Antibody variants against a Micromonosporaceae acyl carrier protein

An arginine juts from a helix of this Micromonosporaceae acyl carrier protein, and the starting antibody Fv meets it with both negative charge and an aromatic ring. Nearby lie exposed hydrophobic side chains bordered by glutamates.

Target: MPQETSAARLRALAAEVFEVQPEEVTDRASFYEDLGVDSLQKVELVVRIERQLGVKLTDDEAAGMRDIGDAFAVLRSRGLSVGP

Starting design: VH: QVQLVQSGAEVKKPGASVKVSCKASGYISSRLFIHWVRQAPGQGLEWMGYILLSFGATKYNEKFRGKATMTSDTSASTAYMELSSLRSDDTAVYYCARYLEDSTIFAYWGQGTTVTVSS VL: DIVMTQSPSTLSASVGDRVTITCKASQDVEIFLAWYQQKPGKAPKLLISDASTLQSGVPSRFSGSGSGTEFTLTISSLQPDDFATYFCQQDFSTTYTFGQGTKLEIK

Computed backbone of the complex, before any changes:
């Protein structure tokens, strides 16, 4: 089985920041429209991604992140979905 | 050089309110959170919440919801915290603090504002 | 909330002693743990971030270790300037919490 430790961490982090259950954070669930996320929670998620996953997001990447699937795409571009 | 400068000490009677200011200087970003931390006399540190300085969005520690109101003036790079319905157990030093650039760790602290509530 | 518990609450020591302060978290915080020093009448000063990363300008006699739920701050040879109160703080959670503090007093 593939090791997706960064993906699992990102989903858990999003659920904590958004104050929802992990099961609600599906790949296609829109942060704003489906999960009720506000702009503060999105900024906090970006800060926590950078802090806890050790990556830097551009302003365009942060602004364009509409669901957790967008976040996974950024992680893949950084190689984080490939574990040690 | 990053600095946080707070307003001066306040002495208040029970039932009054107080508004503490925290002016940020140096590098200011759209992701700058100003946190408020309380320390009662002889006690430890308690995180009260934060405000995203540029946009005024807030998150409160549940313990202080209703007691504290955080606002900002983006043009003055200043965060405010108002404490309402003051009681003697609100006597404390109130600090503002901000993150280390790549961290959620408080590297920069204001000098503290002492609020004394006495009857 | 993640509860941070420090031990001891007060520590008496002499200049030159090696001292160790412990911080325990109520749940796994990985390495997202900071140590602060606070002197009377002053704001806290960040000493260590990420459990073990020494901040610029902090003397090398300070060190931190640990991960998960148990962390230590060590001062290898205590100096007069080191008598202060020390706090740990976790930033793993979006609700930040501090330990209750450890007061390091001159014996």
């Amino acid at each position: 089985m593939p090791q997706e430790t960064s993906a699992a961490r990102l989903r858990a982090l999003a659920a904590e920041v958004f104050e929802v259950q992990p099961e609600e954070v599906t790949d296609r669930a829109s942060f704003y429209e489906d999960l009720g996320v506000d702009s503060l929670q999105k900024v906090e998620l970006v800060v926590r991604i950078e802090r806890q996953l050790g990556v830097k997001l551009t302003d365009d990447e942060a602004a364009g992140m509409r669901d957790i699937g967008d976040a996974f795409a950024v992680l893949r571009s950084r190689g984080l979905s490939v574990g040690p | 050089q990053v600095q946080l400068v707070q307003s001066g000490a306040e002495v208040k009677k029970p039932g009054a309110s107080v508004k503490v200011s925290c002016k940020a200087s140096g590098y200011i970003s759209s992701r700058l959170f100003i946190h408020w931390v309380r320390q009662a006399p002889g006690q430890g540190l308690e995180w009260m919440g934060y405000i995203l300085l540029s946009f005024g969005a807030t998150k409160y520690n549940e313990k202080f919801r209703g007691k504290a109101t955080m606002t900002s003036d983006t043009s003055a790079s200043t965060a405010y915290m108002e404490l309402s319905s003051l009681r003697s157990d609100d006597t404390a030093v109130y600090y503002c603090a901000r993150y280390l650039e790549d961290s959620t760790i408080f590297a920069y602290w204001g000098q503290g504002t002492t609020v004394t509530v006495s009857s | 909330d993640i509860v941070m518990t420090q031990s001891p609450s007060t520590l008496s020591a002499s200049v030159g002693d090696r001292v160790t302060i412990t911080c325990k978290a109520s749940q796994d915080v990985e390495i997202f743990l900071a140590w602060y020093q606070q002197k009377p009448g002053k704001a806290p000063k960040l000493l260590i971030s990420d459990a073990s990363t020494l901040q610029s300008g902090v003397p090398s006699r300070f060190s931190g270790s640990g991960s998960g739920t148990e962390f230590t701050l060590t001062i290898s040879s205590l100096q007069p300037d080191d008598f202060a109160t020390y706090f740990c703080q976790q930033d793993f959670s979006t609700t930040y919490t501090f330990g209750q503090g450890t007061k390091l007093e001159i014996k």

All structures here are predicted, and the binding outcomes are computed from their interfaces rather than measured. Numbering is sequential along each chain. Antibody residues are marked VH or VL, and unmarked residues belong to the target.

That arginine, R51, forms salt bridges with VL D50 and VL D91 and lies against VL F32, while VH covers L40 and V43. Each variant is built on and compared with the working design, the best so far.

1. What do VL F92Y and VL T94Y do together? Prediction: They are expected to hurt greatly. Beforehand, VL F92 makes backbone hydrogen bonds to R48 and Q52, while VL T94 makes one to E16 and nestles against E16, V17 and E44. The variant cannot be placed reliably on the target, so neither substitution can be singled out.

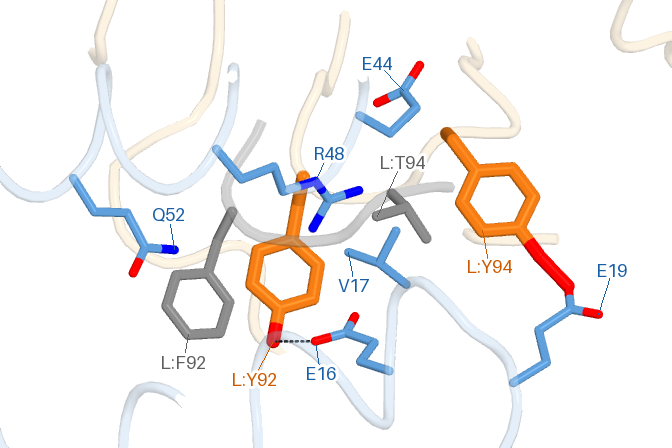
VL F92Y and VL T94Y, with old side chains gray, new ones orange, and target E16, V17, E19, E44, R48 and Q52 blue. These views use one predicted model apiece and draw its polar contacts as dashes; a bond that most other predictions lack is treated as absent in the text.

2. How does VH T58D fare alongside VL F32H? Prediction: A far weaker binder is expected. VH T58 only grazes L40, whereas VL F32 rests against R51 and Q52. Changing the ring may therefore matter more, but the substitutions come together and their modelled binding position is uncertain.

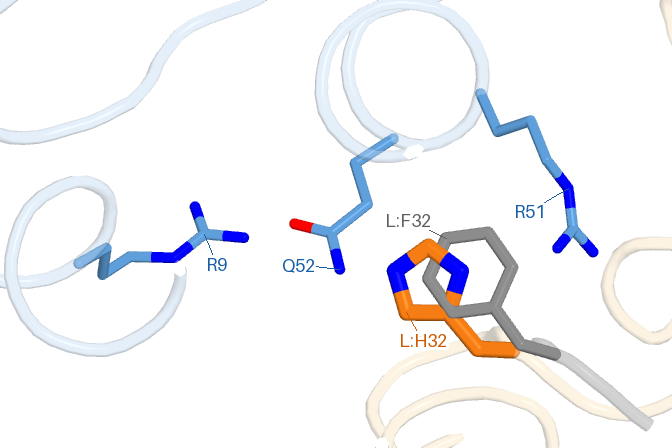
VL F32H with target R9, R51 and Q52.

3. What follows from VH L52I? Prediction: It is expected to help, and it enters the working design. Leucine contacts L40 and V43, while isoleucine keeps only L40. VH F33 also leaves L40, and VH T104 meets R48. Branching closer to the backbone may adjust the hydrophobic fit, though the contacts do not clearly explain the gain.

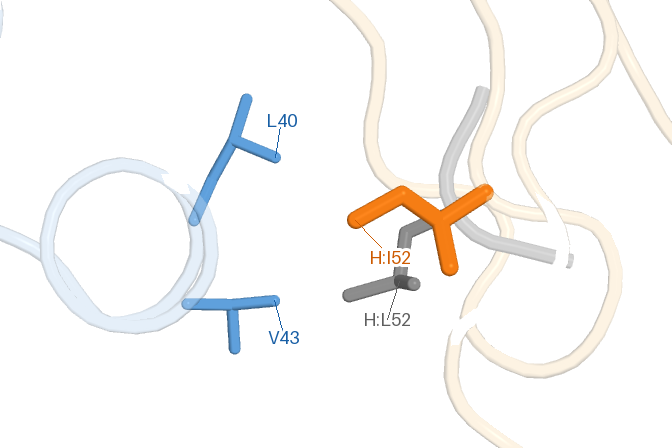
VH L52I with target L40 and V43.

4. What does adding a hydroxyl through VL F32Y do? Prediction: It is expected to hurt severely. Phenylalanine lies against R51 and Q52, but tyrosine yields no dependable arrangement of the complex. This suggests a closely fitted spot, sensitive even to a conservative change.

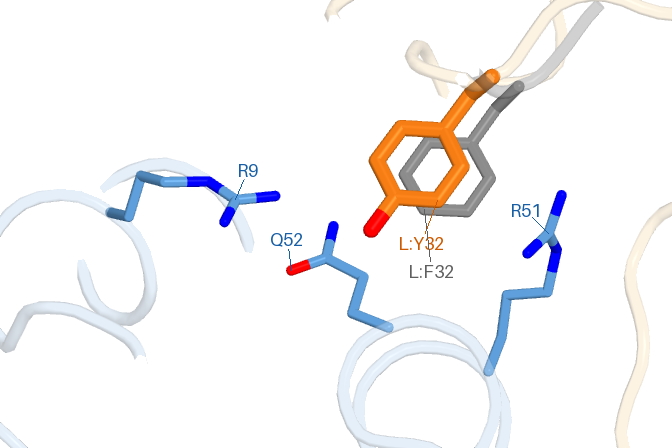
VL F32Y with target R9, R51 and Q52.

5. How does VH T58Y compare? Prediction: This variant is expected to be a weaker binder. Both threonine and tyrosine merely brush L40, so direct contacts offer no explanation. The larger side chain may disturb its own loop, CDR-H2.

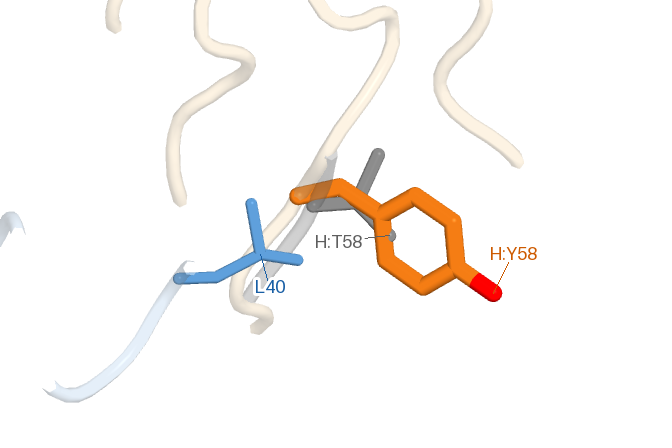
VH T58Y with target L40.

6. What happens when VH S103P accompanies VL T94H? Prediction: The pair is expected to hurt. Proline reaches V47, where serine only skims R51. Histidine hydrogen-bonds to E44 but gives up threonine's backbone bond to E16 and its contact with R48. VL S93 also loses its E16 bond, and VH D102 switches its salt bridge from K56 to R51. The new contacts apparently fail to cover the losses.

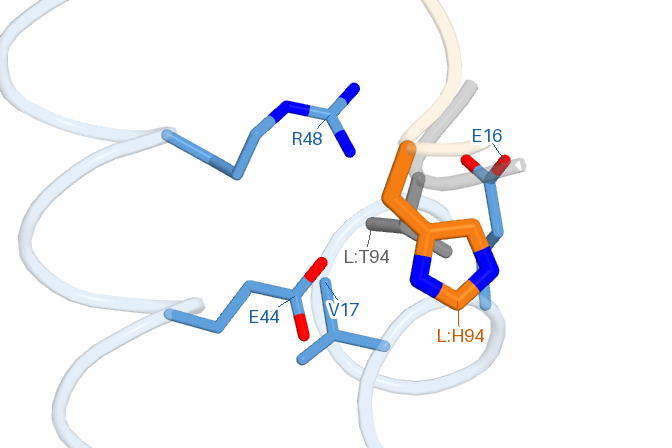
VL T94H with target E16, V17, E44 and R48.

7. What is the effect of VL S93N? Prediction: Weaker binding is expected. Asparagine keeps the backbone bond to R48 but only leans on E16, to which serine hydrogen-bonds. Neighbouring VL T94 loses its backbone bond to E16 too. The short hydroxyl side chain seems better placed for this glutamate than the longer amide.

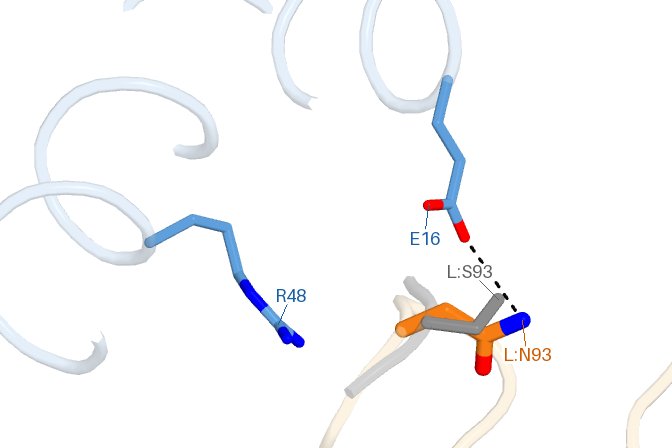
VL S93N with target E16 and R48.

8. What comes of VL F32I? Prediction: The variant is expected to be a much weaker binder. With the ring against R51 and Q52 gone, no trustworthy placement emerges. Hydrophobicity alone seems insufficient, perhaps because a branched side chain cannot offer arginine a flat face.

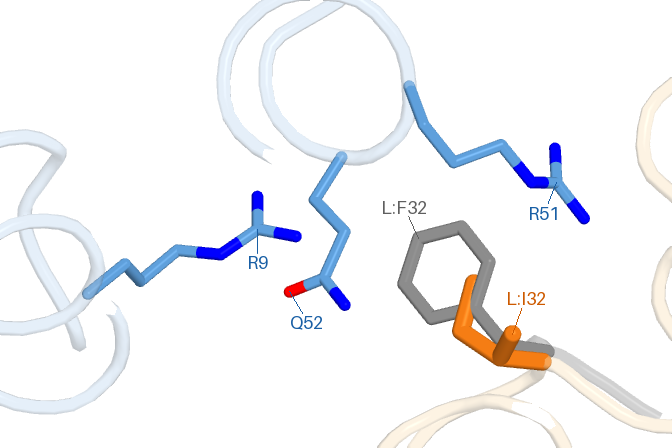
VL F32I, with the variant laid onto the earlier design's pose, beside target R9, R51 and Q52.

9. How does VH F33R affect binding? Prediction: It is expected to hurt badly. Phenylalanine covers V43 and V47, whereas arginine retains only V47. VH A57 loses L40 and VH D102 loses K56, although VH S30 and VH R31 gain polar contacts with D59. Placing a charge against hydrophobic valines is a plausible cost.

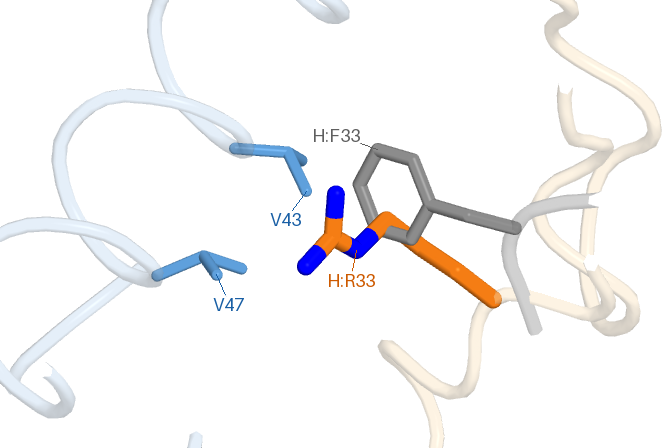
VH F33R with target V43 and V47.

10. What about VH R31W with VL T94I? Prediction: A weaker binder is expected. Tryptophan trades arginine's salt bridge with E50 for contact with V43. Isoleucine keeps the backbone bond to E16 and sits against E16, V17 and E44, but leaves R48. The lost charge pair, the lost threonine hydroxyl or both could be responsible.

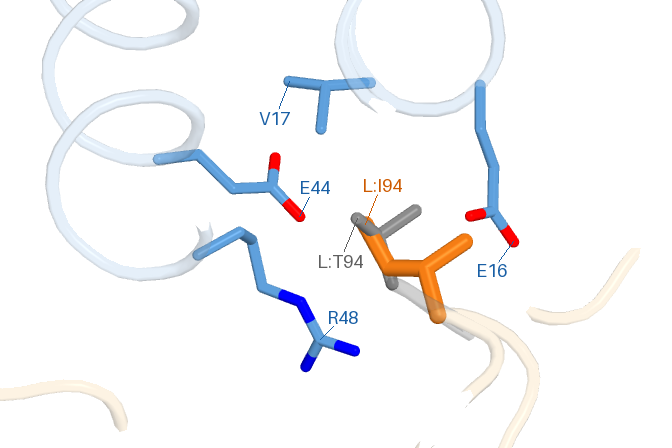
VL T94I with target E16, V17, E44 and R48.

11. Where does VH T104K lead? Prediction: It is expected to hurt. Threonine touches R48, while lysine finds no stable partner, and the salt bridge from VH D102 to K56 disappears. Added positive charge probably suits this region poorly, given R48, R51 and K56.

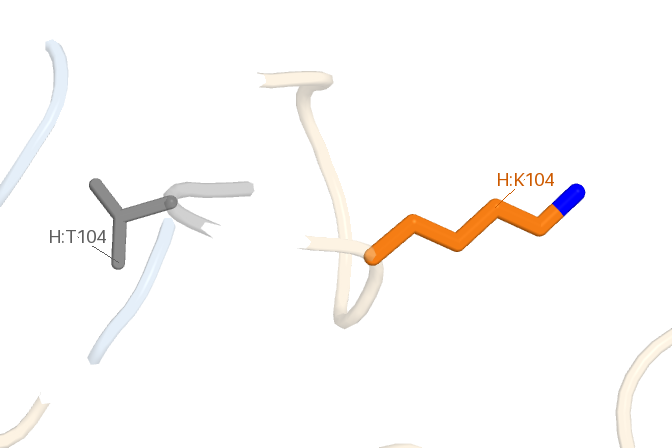
VH T104K, with the old binder laid onto the new pose and no target residue close enough to draw.

12. What does VH T58A change? Prediction: A stronger binder is expected, and the substitution is carried forward. Alanine, like threonine, hardly reaches L40. Elsewhere VH F55 meets V43, while VH I52 loses L40 and VH T104 loses R48. Taken with the tyrosine result, this suggests an indirect benefit from a small side chain in the loop.

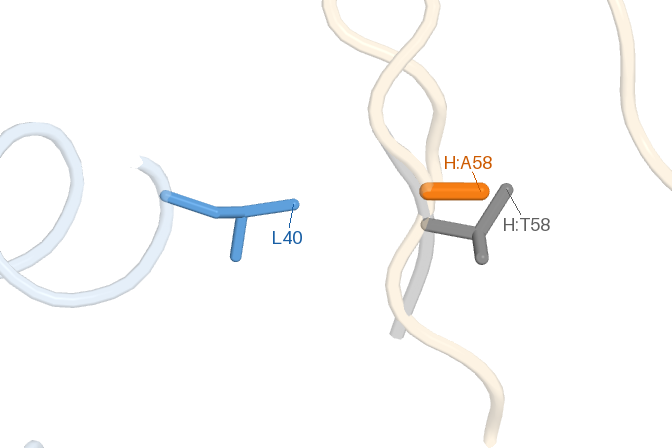
VH T58A with target L40.

13. How does VL T94F fare? Prediction: It is expected to hurt substantially. Phenylalanine still meets E44 and R48 but loses threonine's hold on E16, including the backbone hydrogen bond. The bond from VL F92 to Q52 also goes, despite gains around VH R31. The bulky ring may push CDR-L3 out of register.

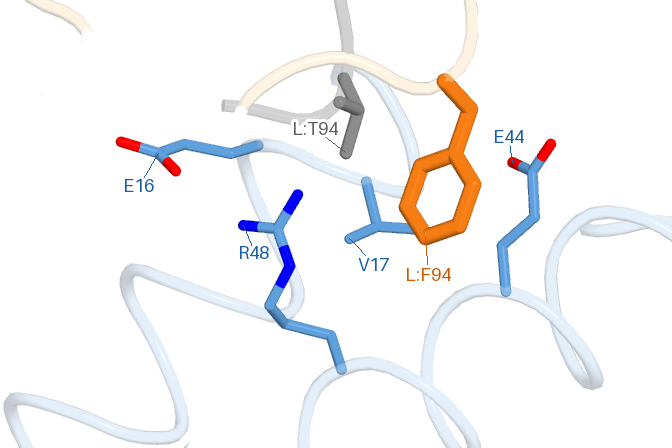
VL T94F with target E16, V17, E44 and R48.

14. What happens with VL T94R? Prediction: Far weaker binding is expected. Threonine fits among E16, E44 and R48, but the arginine variant has no reliably modelled position. Although arginine could in principle pair with the glutamates, its length and the nearby charge of R48 may prevent a fit.

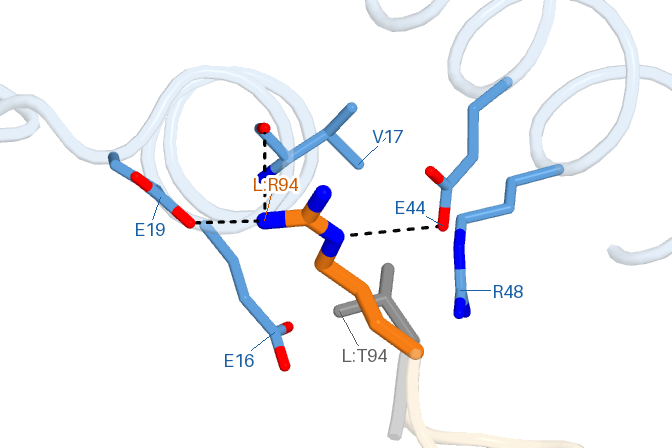
VL T94R with target E16, V17, E19, E44 and R48.

15. What results from combining VH F55L and VH D102G? Prediction: They are expected to help, and both join the working design. Leucine contacts S39 in place of phenylalanine's V43. Glycine surrenders aspartate's salt bridge with K56 and scarcely reaches R51. Meanwhile VH I52 regains L40 and VH T104 meets R51. Smaller side chains may let the loops settle better, but neither substitution can take the credit alone.

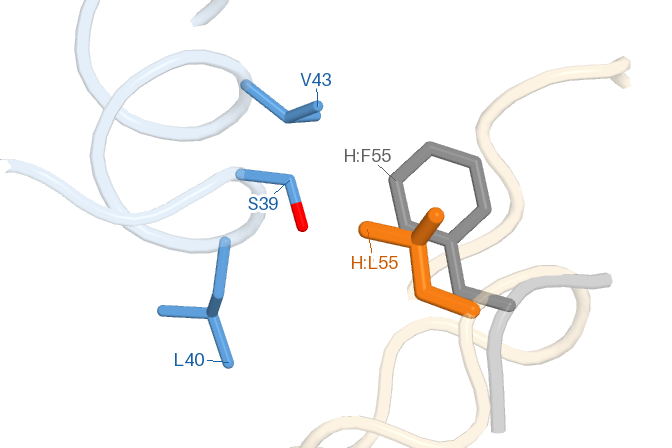
VH F55L with target S39, L40 and V43.

16. How do VL F32G and VL F92L act together? Prediction: The variant is expected to be a much weaker binder. Glycine leaves only a trace of the ring's contact with R51 and none with Q52. Leucine loses the backbone bond to Q52 and just brushes E16 and R48. VL S93 and VL T94 also lose their bonds to E16, suggesting a wider loosening of VL.

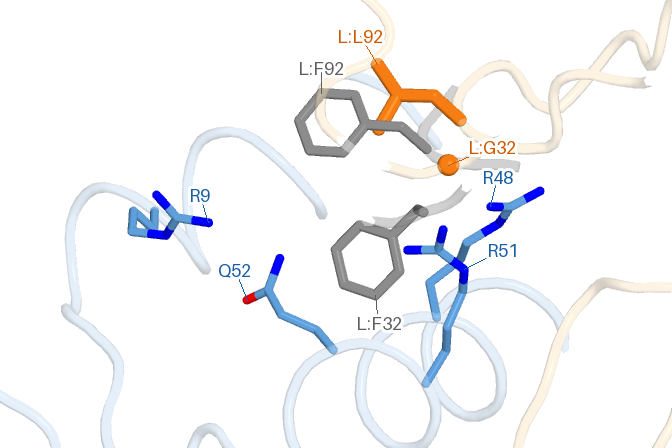
VL F32G and VL F92L with target R9, R48, R51 and Q52.

The best design overall is variant 15, which carries VH L52I, VH F55L, VH T58A and VH D102G. Its interface is modelled with confidence, and it is expected to be a far stronger binder than the starting design.

Final design: VH: QVQLVQSGAEVKKPGASVKVSCKASGYISSRLFIHWVRQAPGQGLEWMGYIILSLGAAKYNEKFRGKATMTSDTSASTAYMELSSLRSDDTAVYYCARYLEGSTIFAYWGQGTTVTVSS VL: DIVMTQSPSTLSASVGDRVTITCKASQDVEIFLAWYQQKPGKAPKLLISDASTLQSGVPSRFSGSGSGTEFTLTISSLQPDDFATYFCQQDFSTTYTFGQGTKLEIK

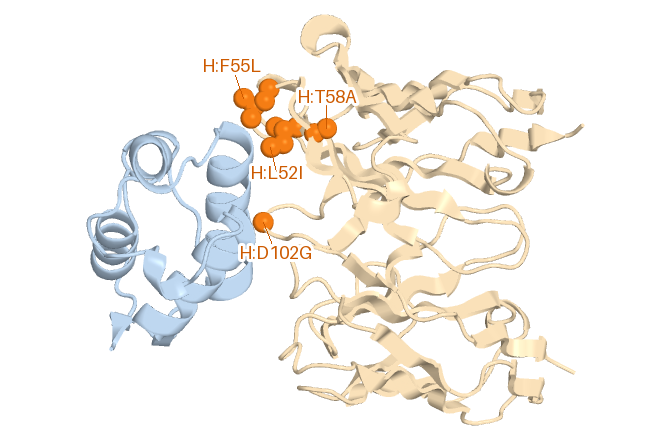
The whole final complex, with the target pale blue, the binder pale orange and side chains that differ from the start as orange spheres.

What does this target want from a binder? On the VL side, the predictions favor keeping the plain aromatic ring of VL F32 against R51 and Q52, with acidic VL D50 and VL D91 pairing with R51. They also favor small hydroxyl side chains at VL S93 and VL T94, where CDR-L3 hydrogen-bonds to E16 and R48.

On the VH side, they favor hydrophobic cover for L40, V43 and V47, supplied by aromatic VH F33 and branched VH I52, with a small residue at VH 58. VH L55 and VH G102 are supported only as a pair, whose result suggests that the salt bridge to K56 is dispensable.

The predictions argue against altering the VL F32 ring, enlarging VL 93, VL 94 or VH 58, and putting positive charge at VH 33 or VH 104.